# Side-chain substitutions in a nanobody against a HigA2-like protein

The target was a HigA2-like helix-turn-helix domain-containing protein from Enterobacterales.

Target sequence: MTIQIQTFDSVWDAIGDTVEQAENMKIRAQLMRVLTDFIVRKELSQAEAARTLGITQPRVSELVHGKIHLFSIDKLISMMATAGIHIANIEVTEGVVA

Starting nanobody, numbered sequentially rather than by an antibody scheme: QVQLVESGGALVQPGGSLRLSCAASGFPLNAIAMRWYRQAPGKEREWVAGIFAFDGATSYEDSVEGRFTISRDDARNTVYLQMNSLKPEDTAVYYCTKLDWDDSSGKLKTYWGQGTQVTVSS

Here is the predicted structure of the unmutated complex.
Amino acid sequence: MTIQIQTFDSVWDAIGDTVEQAENMKIRAQLMRVLTDFIVRKELSQAEAARTLGITQPRVSELVHGKIHLFSIDKLISMMATAGIHIANIEVTEGVVA
Amino acid sequence: QVQLVESGGALVQPGGSLRLSCAASGFPLNAIAMRWYRQAPGKEREWVAGIFAFDGATSYEDSVEGRFTISRDDARNTVYLQMNSLKPEDTAVYYCTKLDWDDSSGKLKTYWGQGTQVTVSS
């Protein structure tokens, strides 16, 4: 296999997984936005945000600067719960084959 | 050294369109959020639009929602404000800003560009 030649636009397994990975990343991004918006609305300092979310200051920095690959959905939900942020509703849609 | 530079301000007719650009020099555009503010003559500065750095989520002041679009291009280290359906009340100096923690105090701080003039007049 000659994938190492840069003429390819990634036709290997990553293309198939990209759709599924994109959905997971969309959810993480939404949760990270909720937390970042919370920090901005409450005008928390970096130290206050760390205490409120139950994480270290370096982790707060990673959160607000979008290091999405460093966070799991499970961890983000835990951080929200620590801050008293509760998910009230989850709405989903179902795709239809034409 | 580190500065935000706006460009694209111009005189346009009502109903016209204009795109403002904001380039960060000396560093990657790395902030909690980027925002546009504006200040009309004799008025206080007011928030116009914002975009979070991490996922590109946007928000807008009510009077510009549906007409203005904020966006960013990380590769060019630039934030844009697309302004459509311009009205005379949009006349103002437009400022690009970034929101981040101040390194010394750890408190949230807004860093301001110099501004670019937008005039909507027939």
């Amino acid at each position: 296999m000659t994938i190492q030649i840069q003429t390819f636009d990634s036709v290997w397994d990553a293309i198939g997984d990209t759709v599924e990975q994109a959905e997971n990343m969309k959810i993480r991004a939404q949760l990270m936005r909720v937390l970042t918006d919370f920090i901005v609305r409450k005008e928390l300092s970096q130290a206050e945000a760390a205490r409120t979310l139950g994480i270290t200051q370096p982790r707060v920095s990673e959160l607000v600067h979008g290091k999405i690959h460093l966070f799991s959905i499970d961890k983000l939900i835990s951080m929200m719960a620590t801050a008293g942020i509760h998910i009230a509703n989850i709405e989903v849609t179902e795709g239809v084959v034409a | 050294q580190v500065q935000l530079v706006e460009s694209g301000g111009a005189l346009v007719q009502p109903g016209g369109s204009l795109r403002l650009s904001c380039a960060a020099s000396g560093f990657p555009l790395n902030a909690i959020a980027m925002r546009w503010y504006r200040q009309a003559p004799g008025k206080e500065r007011e928030w116009v639009a914002g975009i979070f750095a991490f996922d590109g989520a946007t928000s807008y002041e009510d009077s510009v929602e549906g007409r203005f679009t904020i966006s960013r291009d990380d590769a060019r280290n630039t934030v844009y404000l697309q302004m459509n359906s311009l009205k005379p009340e949009d006349t103002a100096v437009y400022y690009c800003t970034k929101l981040d923690w101040d390194d010394s105090s750890g408190k949230l701080k807004t860093y301001w560009g110099q501004g670019t003039q937008v005039t909507v007049s027939s």

Binding was never measured, and every structure and outcome described here is a computed prediction.

## CDR2 and the target helix around Arg33

The first variant carried D55F in CDR2 and was expected to be a stronger binder than the starting design. The binder's Asp55 had formed a salt bridge with target Arg33, whereas Phe55 lay against target Ala29 and Ile68. An exposed salt bridge often contributes little because both charges are already well solvated, so covering nonpolar surface with a ring was plausibly the better trade. This variant became the baseline, the design on which further substitutions were made and judged.

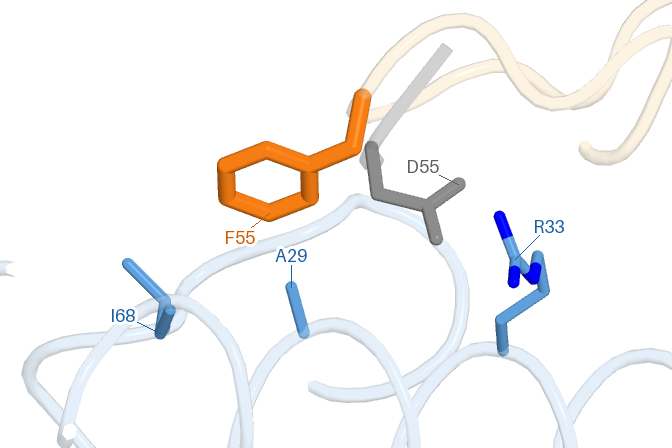
D55F with target Ala29, Arg33 and Ile68, showing the old side chain in gray, the new one in orange and target residues in blue. These views use one predicted model apiece and draw its polar contacts as dashes; some don't hold up in repeat predictions, and the text doesn't count them.

Next door, F54Y left the modelled interaction about as strong as before. Phe54 had touched target Met32, Arg33, Thr36, Val64, His65 and Gly66, while the tyrosine kept only His65 and Gly66. The narrower footprint carried no clear penalty, which suggested that a ring beside those two residues supplied most of what this position offered. With nothing gained from the hydroxyl, Phe54 stayed.

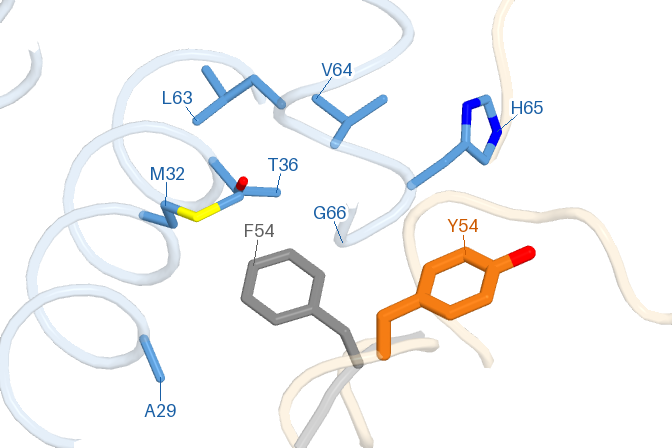
F54Y among target residues including Met32, Thr36, Val64, His65 and Gly66.

## CDR3, CDR1 and the surface from target Ile39 to Val64

Two CDR3 substitutions, W101F and K107P, were made together, and the modelled interaction got weaker. Trp101 had packed against target Ile39, Ser45, Gln46, Val60 and Val64 and made a hydrogen bond to the backbone of Leu44, while the binder's Lys107 had only grazed target Ser45. The variant could not be placed on the target with confidence, so its new contacts were unknown. Phenylalanine is smaller than tryptophan and proline restricts the backbone, but this pair alone could not show which change mattered. The baseline was unchanged.

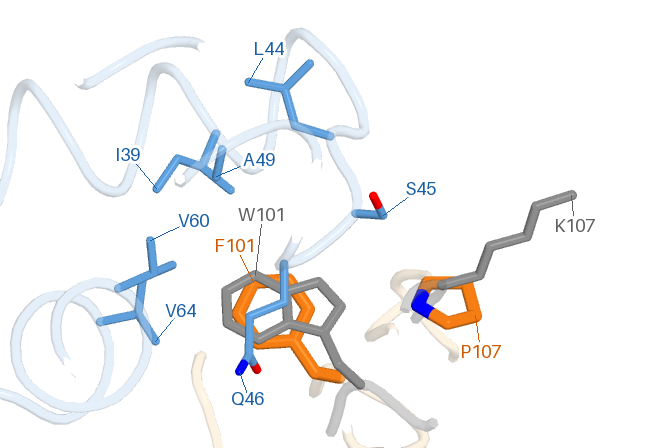
W101F and K107P, with target residues including Ile39, Leu44, Ser45, Gln46, Val60 and Val64.

With L99W, also in CDR3, the nanobody was expected to be a far weaker binder. Leu99 had rested on Val40 in a target helix, and the tryptophan variant gave no reliable binding geometry. A likely reading was that the space suited a compact aliphatic side chain and could not take a rigid double ring. Leu99 was retained.

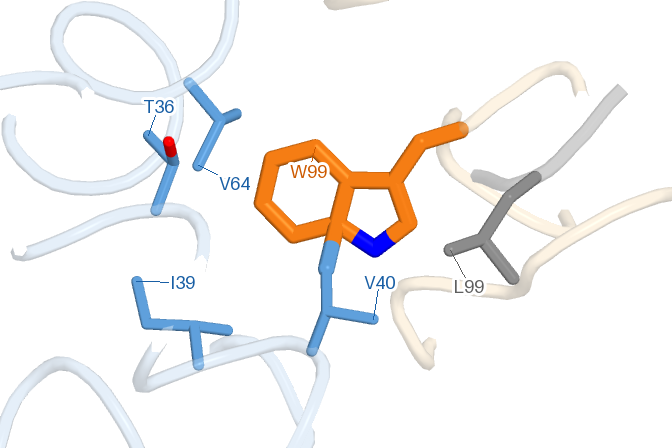
L99W beside target Thr36, Ile39, Val40 and Val64.

W101M weakened the modelled interaction and was set aside. The nanobody adopted a different pose, in which Met101 touched only target Gln46 and the tryptophan's other packing and its hydrogen bond were gone. Methionine is hydrophobic but thin and flexible, and it probably lacked the broad, fixed surface that seated this loop.

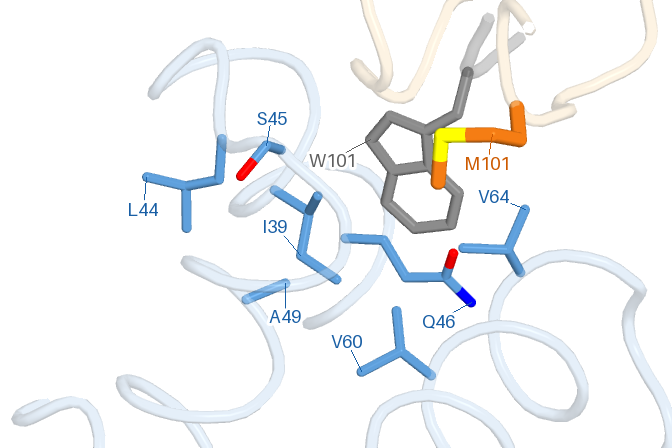
W101M with nearby target residues, including Ile39, Leu44, Gln46, Val60 and Val64.

In CDR1, I32L gave a variant expected to be a weaker binder. Both isomers packed on target Val64, so the contacts did not explain the difference. Isoleucine branches closer to the backbone than leucine does, which may have affected the fit or the shape of the loop. The baseline kept Ile32.

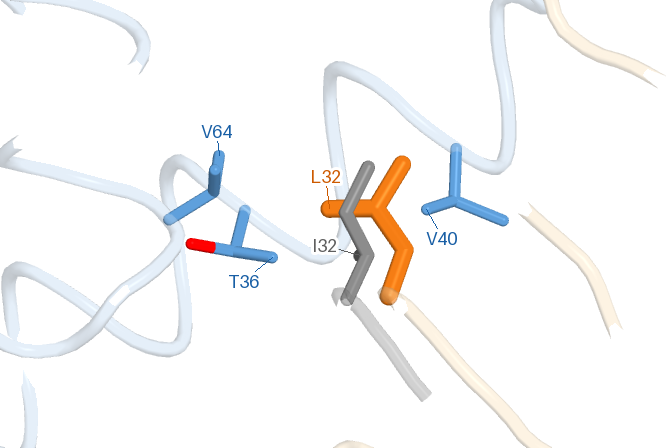
I32L near target Thr36, Val40 and Val64.

W101F was then made alone, and the modelled interaction got much stronger. Phe101 kept the packing on target Ser45, Gln46, Val60 and Val64, giving up Ile39 and the hydrogen bond to Leu44. Beside it, the binder's Asp100 gained a hydrogen bond to target His65. The smaller ring may have let CDR3 settle more comfortably while preserving the flat face that methionine lacked.

This result also pointed to K107P, alone or in combination, as the trouble in the earlier pair. A favorable substitution can be hidden by its partner, even when that partner hardly meets the target. Phe101 joined Phe55 in the baseline.

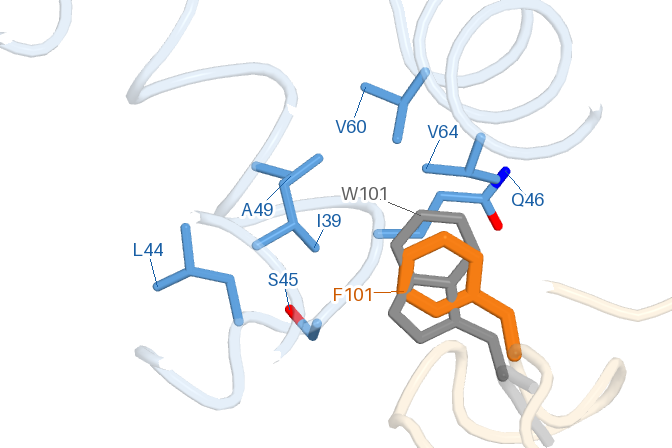
W101F with target residues including Ile39, Leu44, Ser45, Gln46, Val60 and Val64.

## The polar target residues His65 and Asp37

A variant combining N30H in CDR1 with F52Y in CDR2 was expected to be a stronger binder. Asn30 had only brushed target His65, whereas His30 packed against it. Phe52 had lain on target Arg33, Thr36 and Asp37, and Tyr52 kept the latter two while adding a hydrogen bond to Asp37. Elsewhere, the binder's Phe54 lost its contact with target His65.

Both changes made chemical sense, since an imidazole offers a ring to pack against another histidine and a tyrosine hydroxyl is a good donor for a carboxylate. Neither could be credited separately, and both were carried forward.

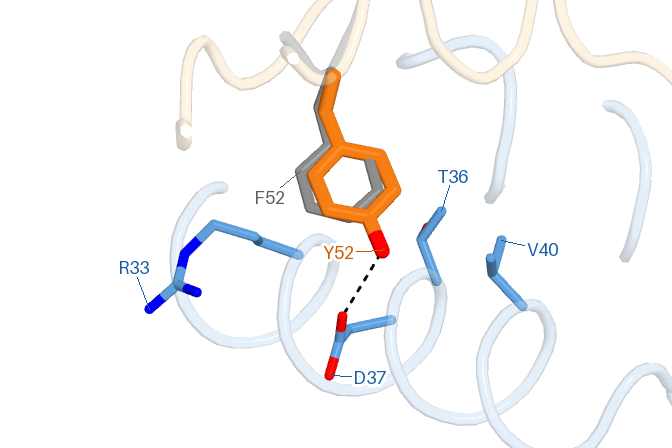
F52Y alongside target Arg33, Thr36, Asp37 and Val40.

## CDR3 and the target loop from Glu43 to Ser45

The modelled interaction became much weaker with L108W. Leu108 had packed on Glu43 in a target loop, and no dependable pose emerged once tryptophan took its place. As at binder position 99, excess bulk was a reasonable suspect, although there were no trustworthy new contacts to confirm it. The leucine remained.

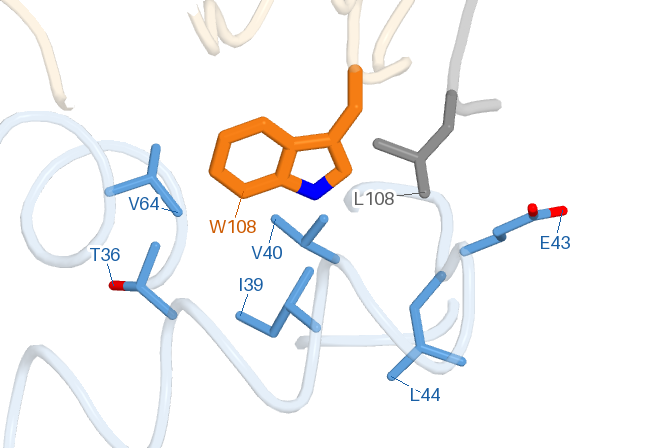
L108W with target residues including Ile39, Val40, Glu43 and Leu44.

F101M produced a nanobody expected to be a far weaker binder. Phe101 had spanned target Ser45, Gln46, Val60 and Val64, whereas the placement of the methionine variant was uncertain. Methionine had now fared worse than both tryptophan and phenylalanine here, supporting the inference that the site needed an aromatic shape as well as hydrophobicity. Phe101 was kept.

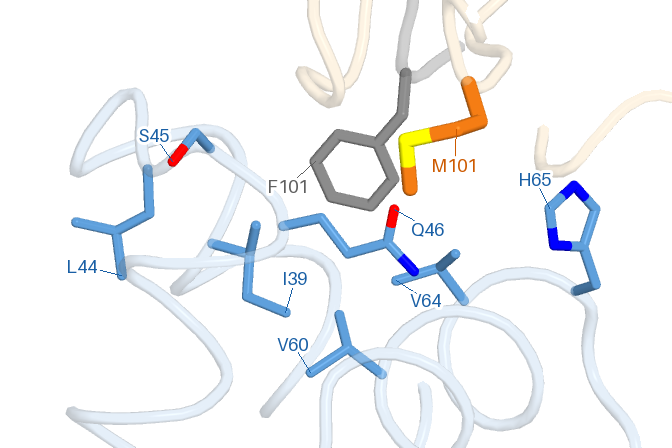
F101M among target residues including Ser45, Gln46, Val60, Val64 and His65.

## CDR1 and CDR2 around target His65 and Gly66

After A31F in CDR1, the modelled interaction got weaker. Like the alanine, Phe31 made only glancing contact with target Val64 and His65, but contacts in CDR2 were rearranged. The binder's Ala53 reached target His65, its Phe54 exchanged target Ile68 for Met32 and Arg33, and its Phe55 lost those same two residues, on which it had come to rest in the baseline. The added ring seemed to disturb the neighboring loop without finding useful packing of its own, and Ala31 stayed.

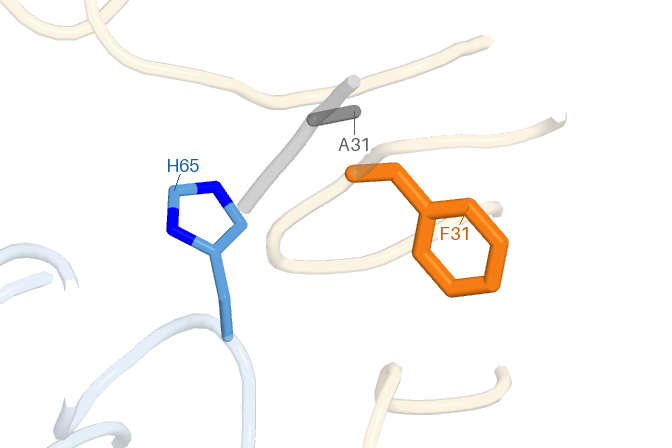
A31F next to target His65.

The CDR2 substitution A53L was expected to make a stronger binder. Neither alanine nor leucine held a steady contact with the target, so direct packing did not account for the gain. The adjacent Phe54 did recover its contact with target His65, suggesting that leucine helped to position the loop. Leu53 entered the baseline.

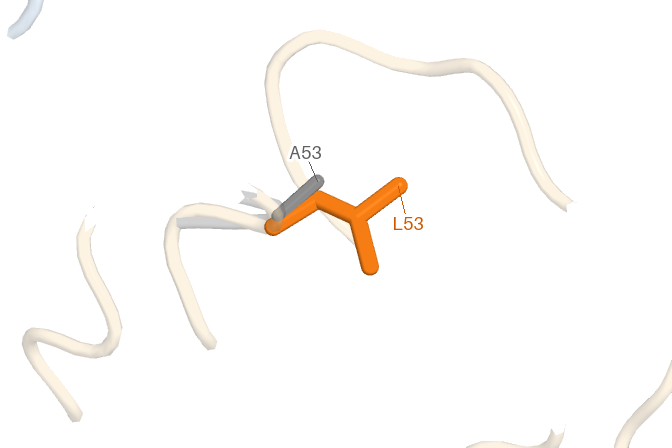
A53L, with no target residue close enough to be drawn.

F54L made the modelled interaction weaker and was not adopted. Leu54 touched target His65 and Gly66 just as Phe54 did, so the contact partners alone offered no explanation. Since tyrosine had been tolerated earlier, the position appeared to prefer an aromatic ring, whose flat face can lie against a histidine or the exposed backbone of a glycine.

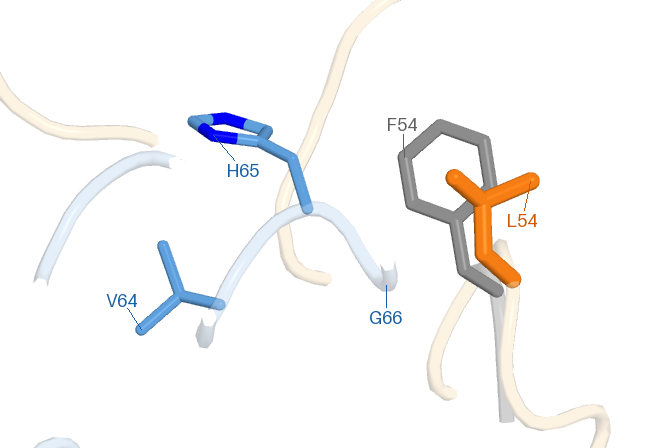
F54L beside target Val64, His65 and Gly66.

## CDR2 along target Arg33, Thr36 and Asp37

With Y52M, the nanobody was expected to bind about as well as the baseline. Met52 lost the hydrogen bond to target Asp37 but still packed on Thr36 and Asp37, and it also reached Arg33. The hydrogen bond therefore looked dispensable, perhaps because the extra packing along the helix made up for it. Tyr52 remained in place.

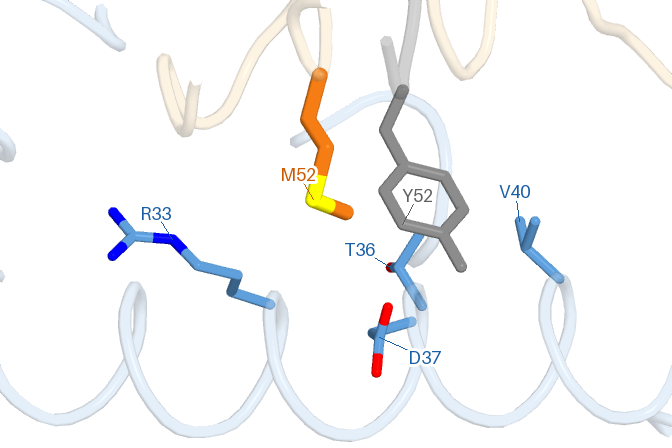
Y52M with target Arg33, Thr36, Asp37 and Val40.

At the same position, Y52R led to a weaker modelled interaction. Arg52 formed a salt bridge with target Asp37 but lost the tyrosine's packing on Thr36 and Asp37. A new hydrogen bond from binder His30 to target His65 and new packing of binder Phe101 on target Ile39 were not enough to compensate. Phenylalanine, tyrosine and methionine had all lain against this helix, and that coverage was probably worth more than a charge pair, which is costly to strip of water. Arginine was rejected.

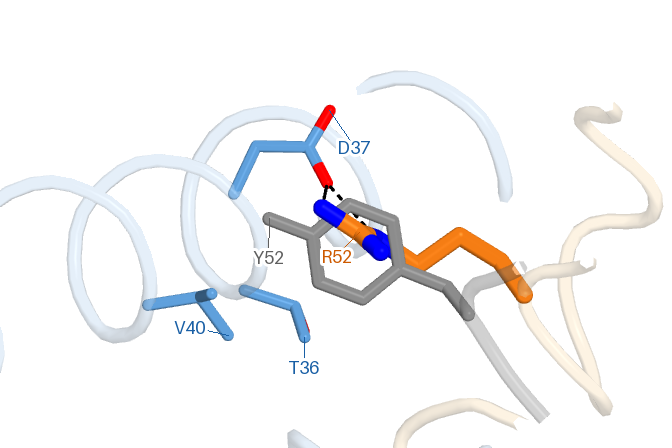
Y52R near target Thr36, Asp37 and Val40.

Y52F and F55D together restored two starting residues, and this variant was expected to be a weaker binder. Phe52 still packed on target Thr36 and Asp37 but made no hydrogen bond. Phe55 had been covering target Met32, Arg33, Thr36 and Gly66, whereas Asp55 engaged only Arg33, through packing and a salt bridge. The pose shifted, and the binder's Phe54 left target His65 and gained Met32 and Arg33. The two effects could not be separated here, though the outcome agreed with the earlier gain from D55F alone. Neither reversal was kept.

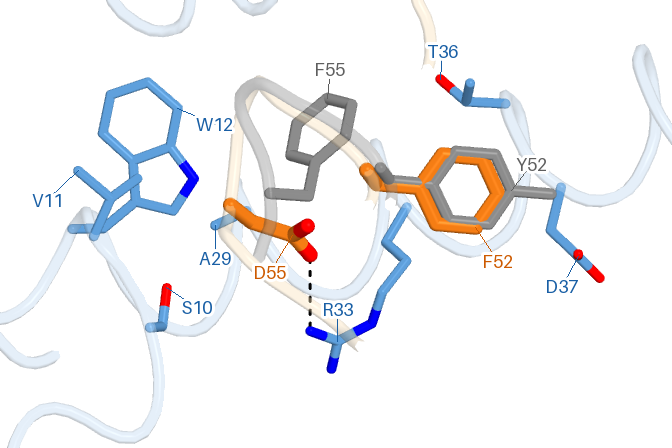
Y52F and F55D, with target residues including Ala29, Arg33, Thr36 and Asp37.

## The interface as a whole

The best design overall carried N30H, F52Y, A53L, D55F and W101F. It was expected to be a far stronger binder than the starting nanobody, and its interface was predicted with confidence.

Final sequence: QVQLVESGGALVQPGGSLRLSCAASGFPLHAIAMRWYRQAPGKEREWVAGIYLFFGATSYEDSVEGRFTISRDDARNTVYLQMNSLKPEDTAVYYCTKLDFDDSSGKLKTYWGQGTQVTVSS

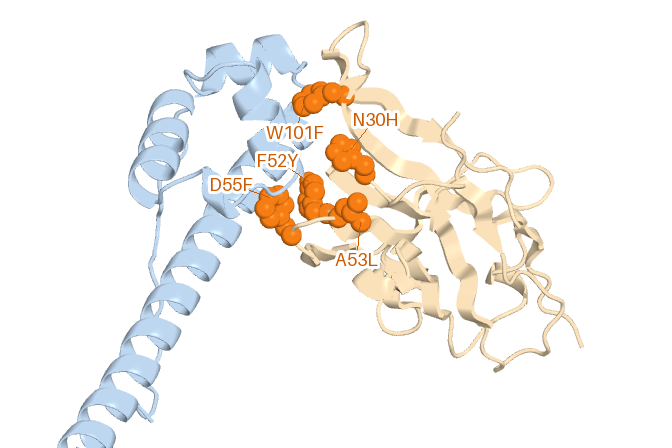
The whole final complex, with the target in pale blue, the binder in pale orange and the side chains that differ from the start as orange spheres.

Against this target, the predictions favored aromatic rings of moderate size at the main packing sites. Binder position 101 did best with phenylalanine, set against target Ser45, Gln46, Val60 and Val64. Position 55 preferred phenylalanine to aspartate near target Met32 and Arg33, and position 54 favored a ring beside target His65 and Gly66. Position 52 accepted either tyrosine or methionine lying along target Thr36 and Asp37.

Around these, the predictions favored keeping the binder's branched aliphatic residues: Ile32 on target Val64, Leu99 on target Val40 and Leu108 on target Glu43. The favored design also placed His30 on target His65 and Ala57 on target Arg33, with hydrogen bonds from Asp100 to target His65 and between the backbones of Gly106 and target Gln46. Leucine was preferred to alanine at binder position 53, apparently for an indirect effect.

The predictions argued against tryptophan at binder positions 99 and 108, phenylalanine at 31, leucine at 32 or 54, methionine at 101 and probably proline at 107. They also disfavored giving up packing to form a salt bridge with target Arg33 or Asp37: even beside those charges, the modelled interaction was stronger with uncharged side chains that covered the helix.